# Fitting a nanobody to a helix-and-loop site on a spider protein

How do you grip a surface that is oily in one place and polar right beside it? This site sets methionine, valine and leucine side chains next to acidic residues and a loop with exposed backbone. A binder has to cover the nonpolar parts while giving any buried polar groups a partner.

The target is Biogenesis of lysosome-related organelles complex 1 subunit 6 from Nephila pilipes, possibly just one domain of it. All structures and outcomes here are computed, and none comes from a binding experiment.

Target sequence: MDSDCSDEDMSSSVNEVSAVLSRIRDFDVSNVDNEIDNLIHFDKCLEISENLDKFIEDINEFNLTNVDYLNKKALILELALKCSKRLNVLNHHELQQHLNHKDHELHLLKERLTAIENKLITAAEIQPINPTPKTNKIKRNKISPLKQQGKKAKLTNQSSPQLLSS

Starting nanobody: QVQLVESGGGSAQPGGSLRLSCAVSGSGFDVYAAGWFRQAPGKQRELVARIRGNRSRTNYADSVKGRFTISRDNGWNTVYLQSNSLKPEDSAVYYCNVLVIDIDDLDVYDYWGQGTQVTVSS

Modelled complex:
């Protein structure tokens, strides 16, 4: 619908302003603060962070000098900062889990490579230089150091607490 | 109280330019938005341009897009309408309108100026 410039344009601006002012007045800082403290999923934290950022953009359209509104704006900004810090913590945790998974895959691959190399050595010893049916010498295995990685204390996600509270 | 004083009207030739100003004075309010309206004889008042918020979001009537520019200073003390490439059809009384938030009751009010005449010769 192609809108014309009707008197409703100013009414829509009044409704927009009144809606933002009501949202600021009714915003429950304590409830959102508790919600942030209990966030454990990155996607949910991101959603709240984006909602707070959008709300702050709407608030920043005002040069409101009322002291109670300025105090409430400051509290909302503090929540946005807290949420951003929580988001960073959750992101770091996800990255660490991803790295641990890749480290485990690498360990399994090294074990498999060692097993394949041992089979090749054994196959070479079945065809000895002396084709006597007895006593083959065991060749030195260049990949012996890889077995020590299997004895490392693999991280079982025990190195960091899962909940970081402020 | 809010007081609005328009200025900058007058006569122009077709293709000329005028800059309208709306001085906003008083205390006890914060300005959120402003607009310029115009009314030609025998016609209804129409929105010409609107500016709102700290990011200075603007809207224009189709008849003035590309020719008129609304702007403001940082403190909302003055709202401007730069009117270029004027046509005889732009002849009208131009009114400033502002939306304010009263700092005590936090309600929204609008205020109108007395108007300033713009006349473009045919």
């Amino acid at each position: 619908m192609d809108s014309d410039c009707s008197d409703e344009d100013m009414s829509s601006s009044v409704n927009e302003v009144s809606a933002v002012l009501s949202r600021i007045r009714d915003f429950d800082v304590s409830n959102v603060d508790n919600e942030i403290d209990n966030l454990i999923h990155f996607d949910k934290c991101l959603e709240i962070s984006e909602n707070l950022d959008k709300f702050i953009e709407d608030i920043n359209e005002f040069n409101l000098t009322n002291v109670d509104y300025l105090n409430k704006k400051a509290l909302i900004l503090e929540l946005a900062l807290k949420c951003s810090k929580r988001l960073n913590v959750l992101n770091h945790h996800e990255l660490q889990q991803h790295l641990n998974h890749k480290d485990h895959e690498l360990h399994l691959l090294k074990e498999r490579l060692t097993a394949i190399e041992n089979k090749l050595i054994t196959a070479a010893e079945i065809q000895p230089i002396n084709p006597t049916p007895k006593t083959n010498k065991i060749k030195r295995n260049k990949i012996s150091p890889l077995k020590q990685q299997g004895k490392k204390a693999k991280l079982t996600n025990q190195s960091s607490p899962q909940l970081l509270s402020s | 109280q809010v007081q609005l004083v328009e200025s900058g009207g007058g006569s122009a030739q077709p293709g000329g330019s005028l800059r309208l100003s709306c001085a906003v004075s008083g205390s006890g309010f914060d300005v959120y938005a402003a607009g310029w309206f115009r009314q030609a004889p025998g016609k209804q008042r129409e929105l010409v341009a609107r500016i709102r918020g700290n990011r200075s979001r603007t809207n224009y009537a189709d008849s003035v897009k590309g020719r008129f520019t609304i702007s403001r200073d940082n403190g909302w003390n003055t709202v401007y309408l730069q009117s270029n490439s004027l046509k005889p059809e732009d002849s009208a009384v131009y009114y400033c309108n502002v939306l304010v938030i009263d700092i005590d009751d936090l309600d929204v009010y609008d205020y109108w100026g007395q108007g300033t005449q713009v006349t473009v010769s045919s």

Numbering runs sequentially along each chain and follows no antibody scheme. In the starting model, the binder's CDR3 loop lies against the target's helical M10, V14, V17 and L21. CDR1 and CDR2 meet the target around N60 to T65, where a helix gives way to a loop. Every edit is made to the binder.

## Round 1: R50K, G53R, L106F

Q: What happens with R to K at position 50, G to R at position 53 and L to F at position 106?

A: The design ranks lower and cannot be placed reliably on the target. In CDR2, R50 had hydrogen-bonded to the target's S13 and D9 backbone, while G53 grazed target E61. In CDR3, L106 had rested against target N66 and Y69. Lost hydrogen bonds or added bulk could be responsible, but the edits cannot be separated.

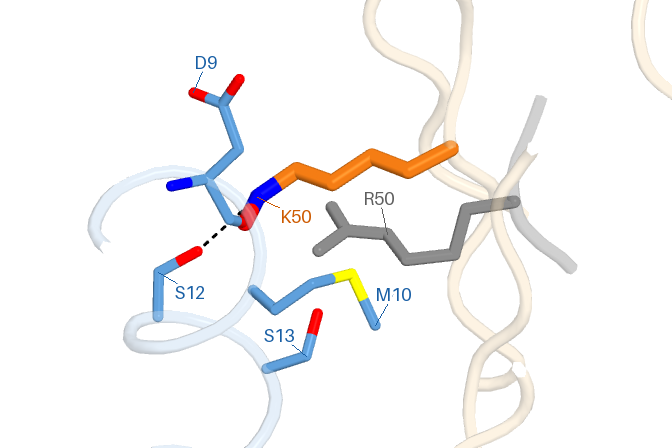
R50K near target D9, M10 and S13, with the old side chain gray, the new one orange and target residues blue. Throughout, dashed lines are the polar contacts of just the one model drawn; only those that persist from model to model count as bonds in the text.

## Round 2: N54R

Q: What does N to R at position 54 do on its own?

A: Predicted binding is weaker, with no dependable bound structure. The binder's N54 had formed hydrogen bonds with the target's N60, E61 and N63, several involving backbone. Arginine might seem a natural partner for E61, but it is probably too long for this close fit.

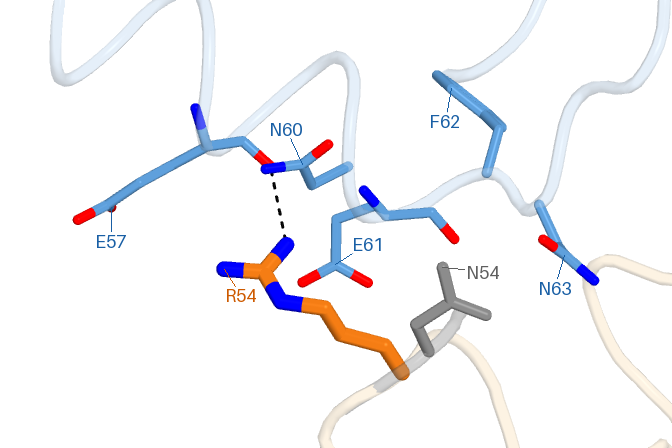
N54R beside target N60, E61 and N63.

## Round 3: D30W, I101D, V108P

Q: How do D to W at position 30, I to D at position 101 and V to P at position 108 fare?

A: The predicted effect is negative, and the binding geometry becomes uncertain. D30, in CDR1, had hydrogen-bonded to target T65. In CDR3, I101 had touched target V17, L21 and L64, and V108 had touched V14 and V17. Burying aspartate in that oily patch is a plausible cost, though no edit is isolated here.

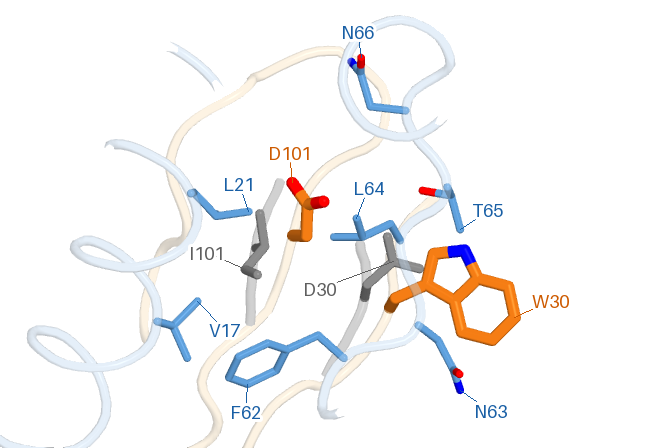
D30W and I101D with target V17, L21, L64 and T65.

## Round 4: R55W, R57K, I101V

Q: What about R to W at position 55, R to K at position 57 and I to V at position 101?

A: The ranking is about the same, so the starting design stays. W55 gives up arginine's salt bridge to target E61, while position 57 switches its salt bridge from target E16 to E61, perhaps compensating. The smaller V101 still reaches target L21 and L64 but loses V17.

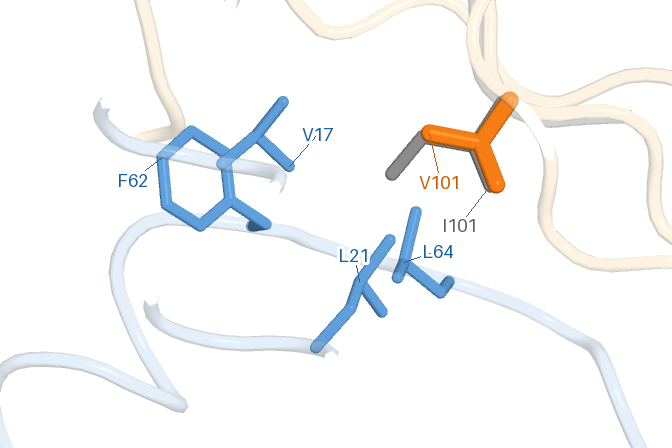
I101V among target V17, L21, F62 and L64.

## Round 5: D30E

Q: Does D to E at position 30 change anything?

A: Predicted binding is essentially unchanged, and D30 stays. The longer glutamate still touches target N63 and L64 but loses the hydrogen bonds to T65, which suggests those bonds are dispensable.

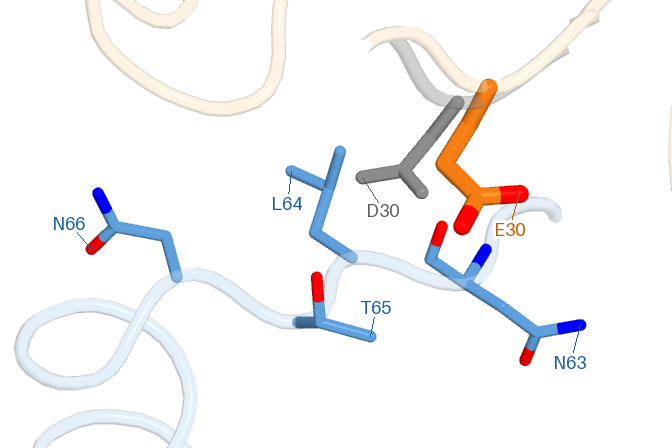
D30E beside target N63, L64 and T65.

## Round 6: D30K, Y32G, R52K

Q: What follows from D to K at position 30, Y to G at position 32 and R to K at position 52?

A: The variant ranks lower, and no convincing complex emerges. The edits reverse a charge beside target T65, shorten a salt-bridge partner of E16, and remove the CDR1 ring that lay against target V17, E61 and F62. Losing that ring may leave a gap, but its share is unknown.

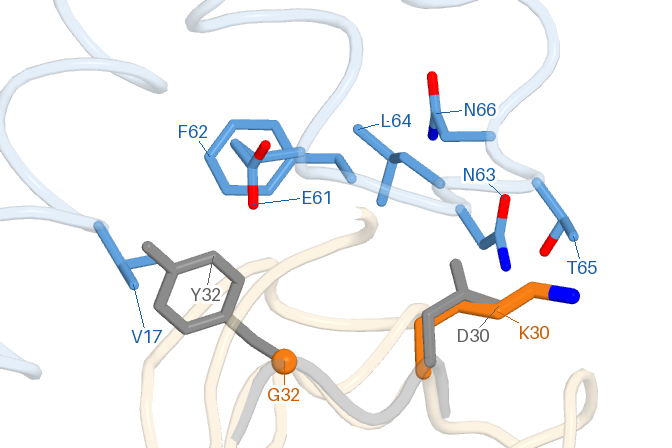
D30K and Y32G, laid onto the earlier design's pose, near target V17, E61, F62 and T65.

## Round 7: V108P

Q: How does V to P at position 108 do alone?

A: Predicted binding is stronger, making this the best design so far. Proline touches the same target residues as valine, V14 and V17, so contacts do not explain the gain. Its ring may stiffen CDR3 in a suitable shape. This also points to the other edits as the trouble in round 3.

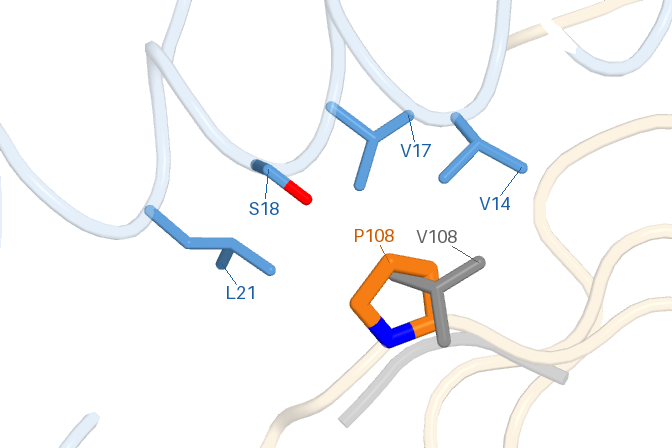
V108P against target V14, V17 and S18.

## Round 8: G35H, D110L

Q: With P108 in place, what do G to H at position 35 and D to L at position 110 bring?

A: The design ranks higher, and both edits carry forward. G35, in CDR1, had only brushed target M10, and histidine now lies against it. D110, in CDR3, had no lasting contact, whereas leucine meets target M10 and V14. Better coverage of these nonpolar side chains likely helps, though this round cannot divide the credit.

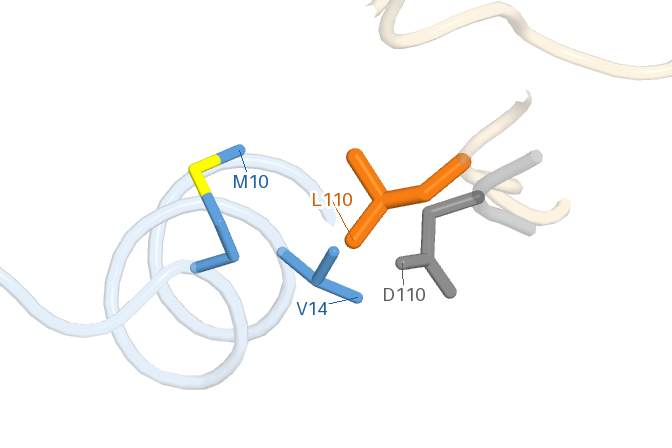
D110L beside target M10 and V14.

## Round 9: N54R, L106F, P108V

Q: What comes of N to R at position 54, L to F at position 106 and P to V at position 108?

A: Predicted binding is far weaker, with no trustworthy placement on the target. The variant repeats the unfavorable arginine beside target N60 and E61 and removes the helpful proline, which by now also touches target S18. Those edits could account for the drop, so the effect of F106 remains unknown.

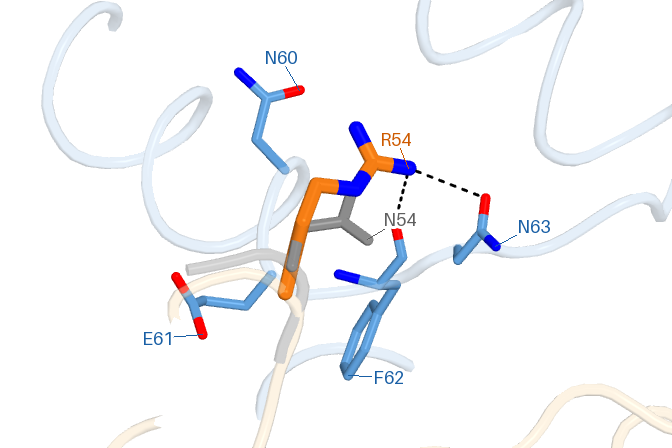
N54R next to target N60, E61 and F62.

## Round 10: D104E

Q: What is the effect of D to E at position 104?

A: The predicted effect is neutral, and the edit is dropped. At this CDR3 position, either acid only skims target N66, so the extra length finds nothing new.

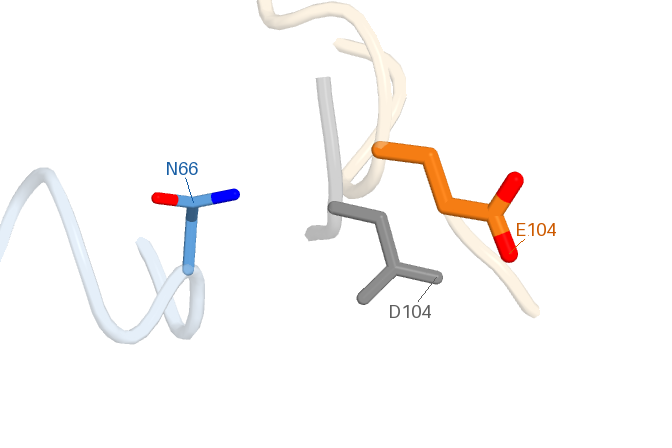
D104E near target N66.

## Round 11: N54K, N97I

Q: How does the design respond to N to K at position 54 and N to I at position 97?

A: It ranks below the best design so far. I97, in CDR3, makes fuller contact with target M10 than asparagine did. K54 keeps its backbone hydrogen bonds with target E61 but loses the bond to the N60 backbone. Together with round 2, this suggests that long, positive side chains suit position 54 poorly, although I97 may contribute.

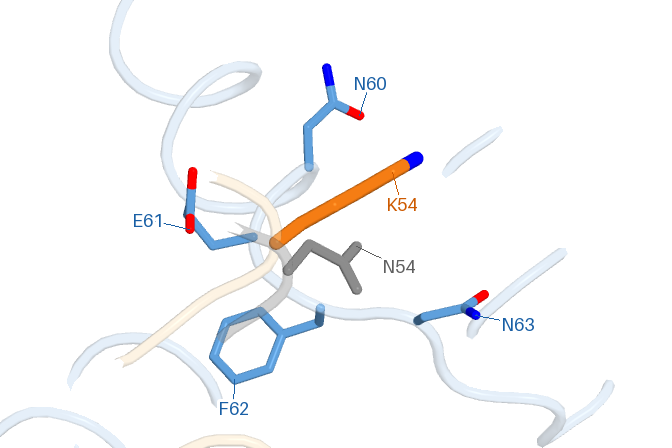
K54 replacing N54 beside target N60, E61 and N63.

## Round 12: D104S

Q: What does D to S at position 104 do?

A: The ranking holds level, and D104 remains. Serine grazes target N66 just as aspartate does, so the negative charge appears to matter little.

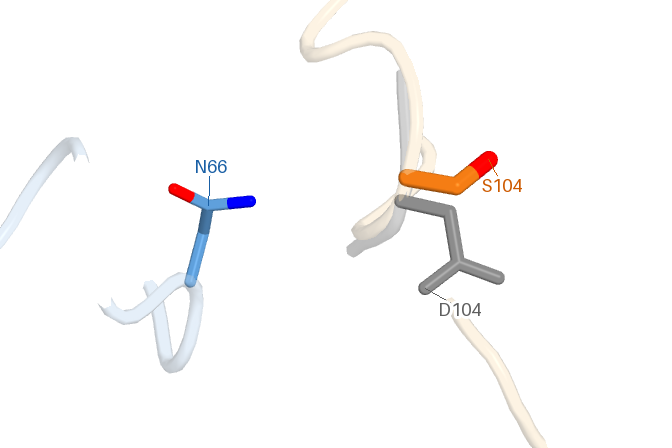
D104S near target N66.

## Round 13: Y109S

Q: Where does Y to S at position 109 lead?

A: The predicted effect is positive, and S109 is kept. Neither side chain makes lasting contact with the target, but the binder's D104 gains a backbone hydrogen bond to target N66. Removing the large ring may let CDR3 settle differently.

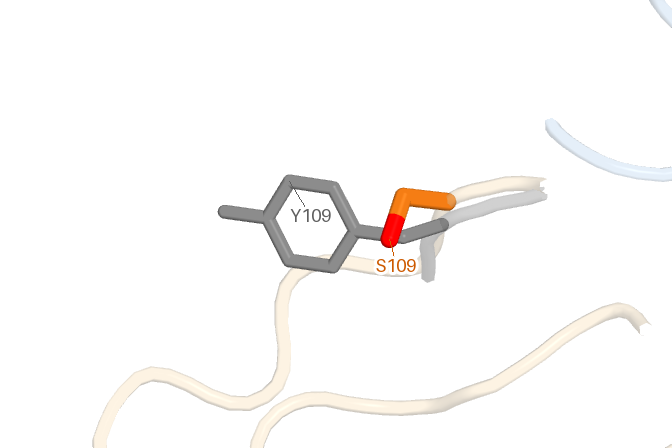
Y109S, with no target residue close enough to be drawn.

## Round 14: H35G

Q: What happens when H goes back to G at position 35?

A: Predicted binding stays about the same, so H35 is retained. Glycine loses the contact with target M10 at no clear cost. By inference, L110 probably supplied most of the gain in round 8.

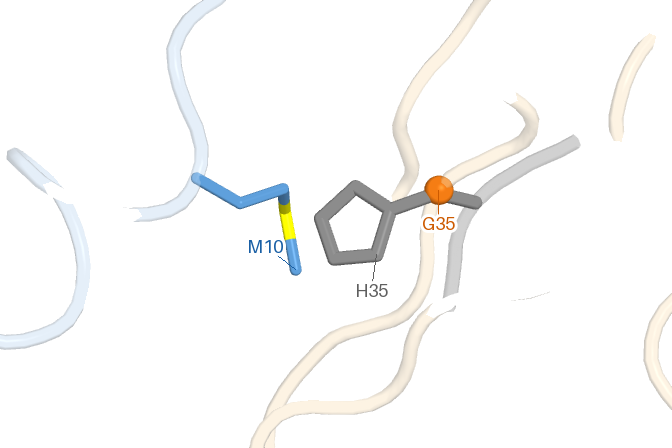
H35G near target M10.

## Round 15: D104E

Q: With S109 present, how does D to E at position 104 fare?

A: It ranks level with the best design so far and is not adopted. The hydrogen bond to target N66 survives, as expected for one made by the binder's backbone. Elsewhere, the binder's R52 loses its salt bridge to target E16 without an evident penalty.

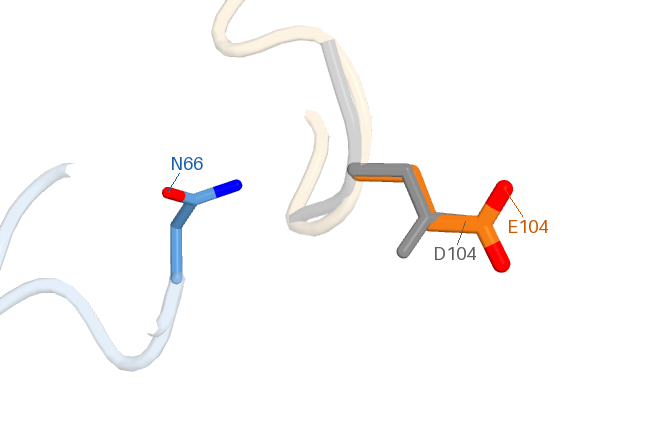
D104E alongside target N66.

## Round 16: A33G, D102R, I103V

Q: What results from A to G at position 33, D to R at position 102 and I to V at position 103?

A: Predicted binding is stronger, and all three edits are kept. Positions 33 and 102 have no persistent target contact before or after. V103 keeps the backbone hydrogen bond to target N66 but loses isoleucine's contact with T65. The binder's R52 trades its E16 salt bridge for a hydrogen bond to target S13. These contacts do not clearly explain the gain, and no single edit can be credited.

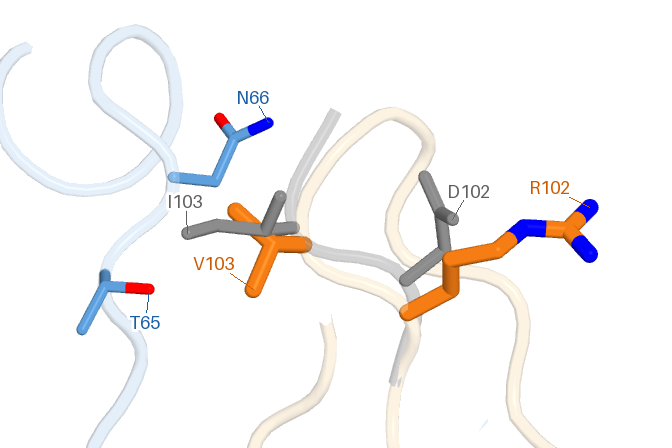
I103V and D102R near target T65 and N66.

## The final design

The round 16 design is the best overall. It ranks far higher than the start, with a confidently predicted interface, and carries A33G, G35H, D102R, I103V, V108P, Y109S and D110L.

Final sequence: QVQLVESGGGSAQPGGSLRLSCAVSGSGFDVYGAHWFRQAPGKQRELVARIRGNRSRTNYADSVKGRFTISRDNGWNTVYLQSNSLKPEDSAVYYCNVLVIRVDDLDPSLYWGQGTQVTVSS

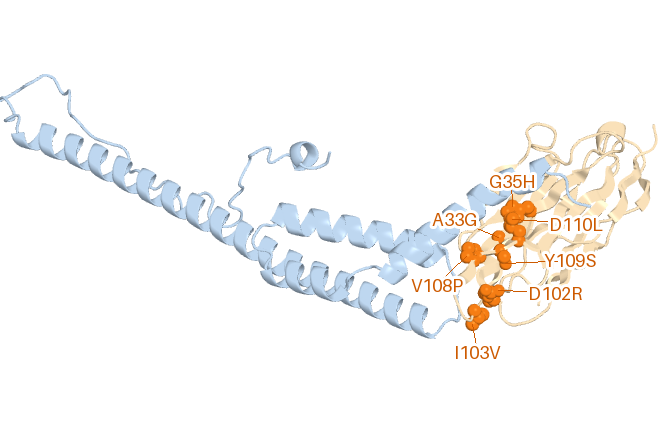
The whole final complex, with the target pale blue, the binder pale orange and side chains that differ from the start as orange spheres.

## What this target wants from a binder

The predictions favor nonpolar cover along the target's helix from M10 to L21. The binder supplies it with F37, L99, I101, P108 and L110, while the Y32 ring spans target V17 and F62. Proline at 108 is supported by a single edit, and leucine at 110 by inference.

On the polar side, the models favor a compact asparagine at binder position 54 to hydrogen-bond with the target's N60 and E61, and binder backbone at 103 and 104 to meet N66. Serine is preferred over tyrosine at 109, apparently through an indirect effect. Positions 35 and 104 tolerate the alternatives tried, and position 30 accepts either acid.

Avoid arginine, and probably lysine, at 54, even with target E61 so close. A charge at 101 and the loss of the ring at 32 also look risky for predicted binding, though both were tried only alongside other edits.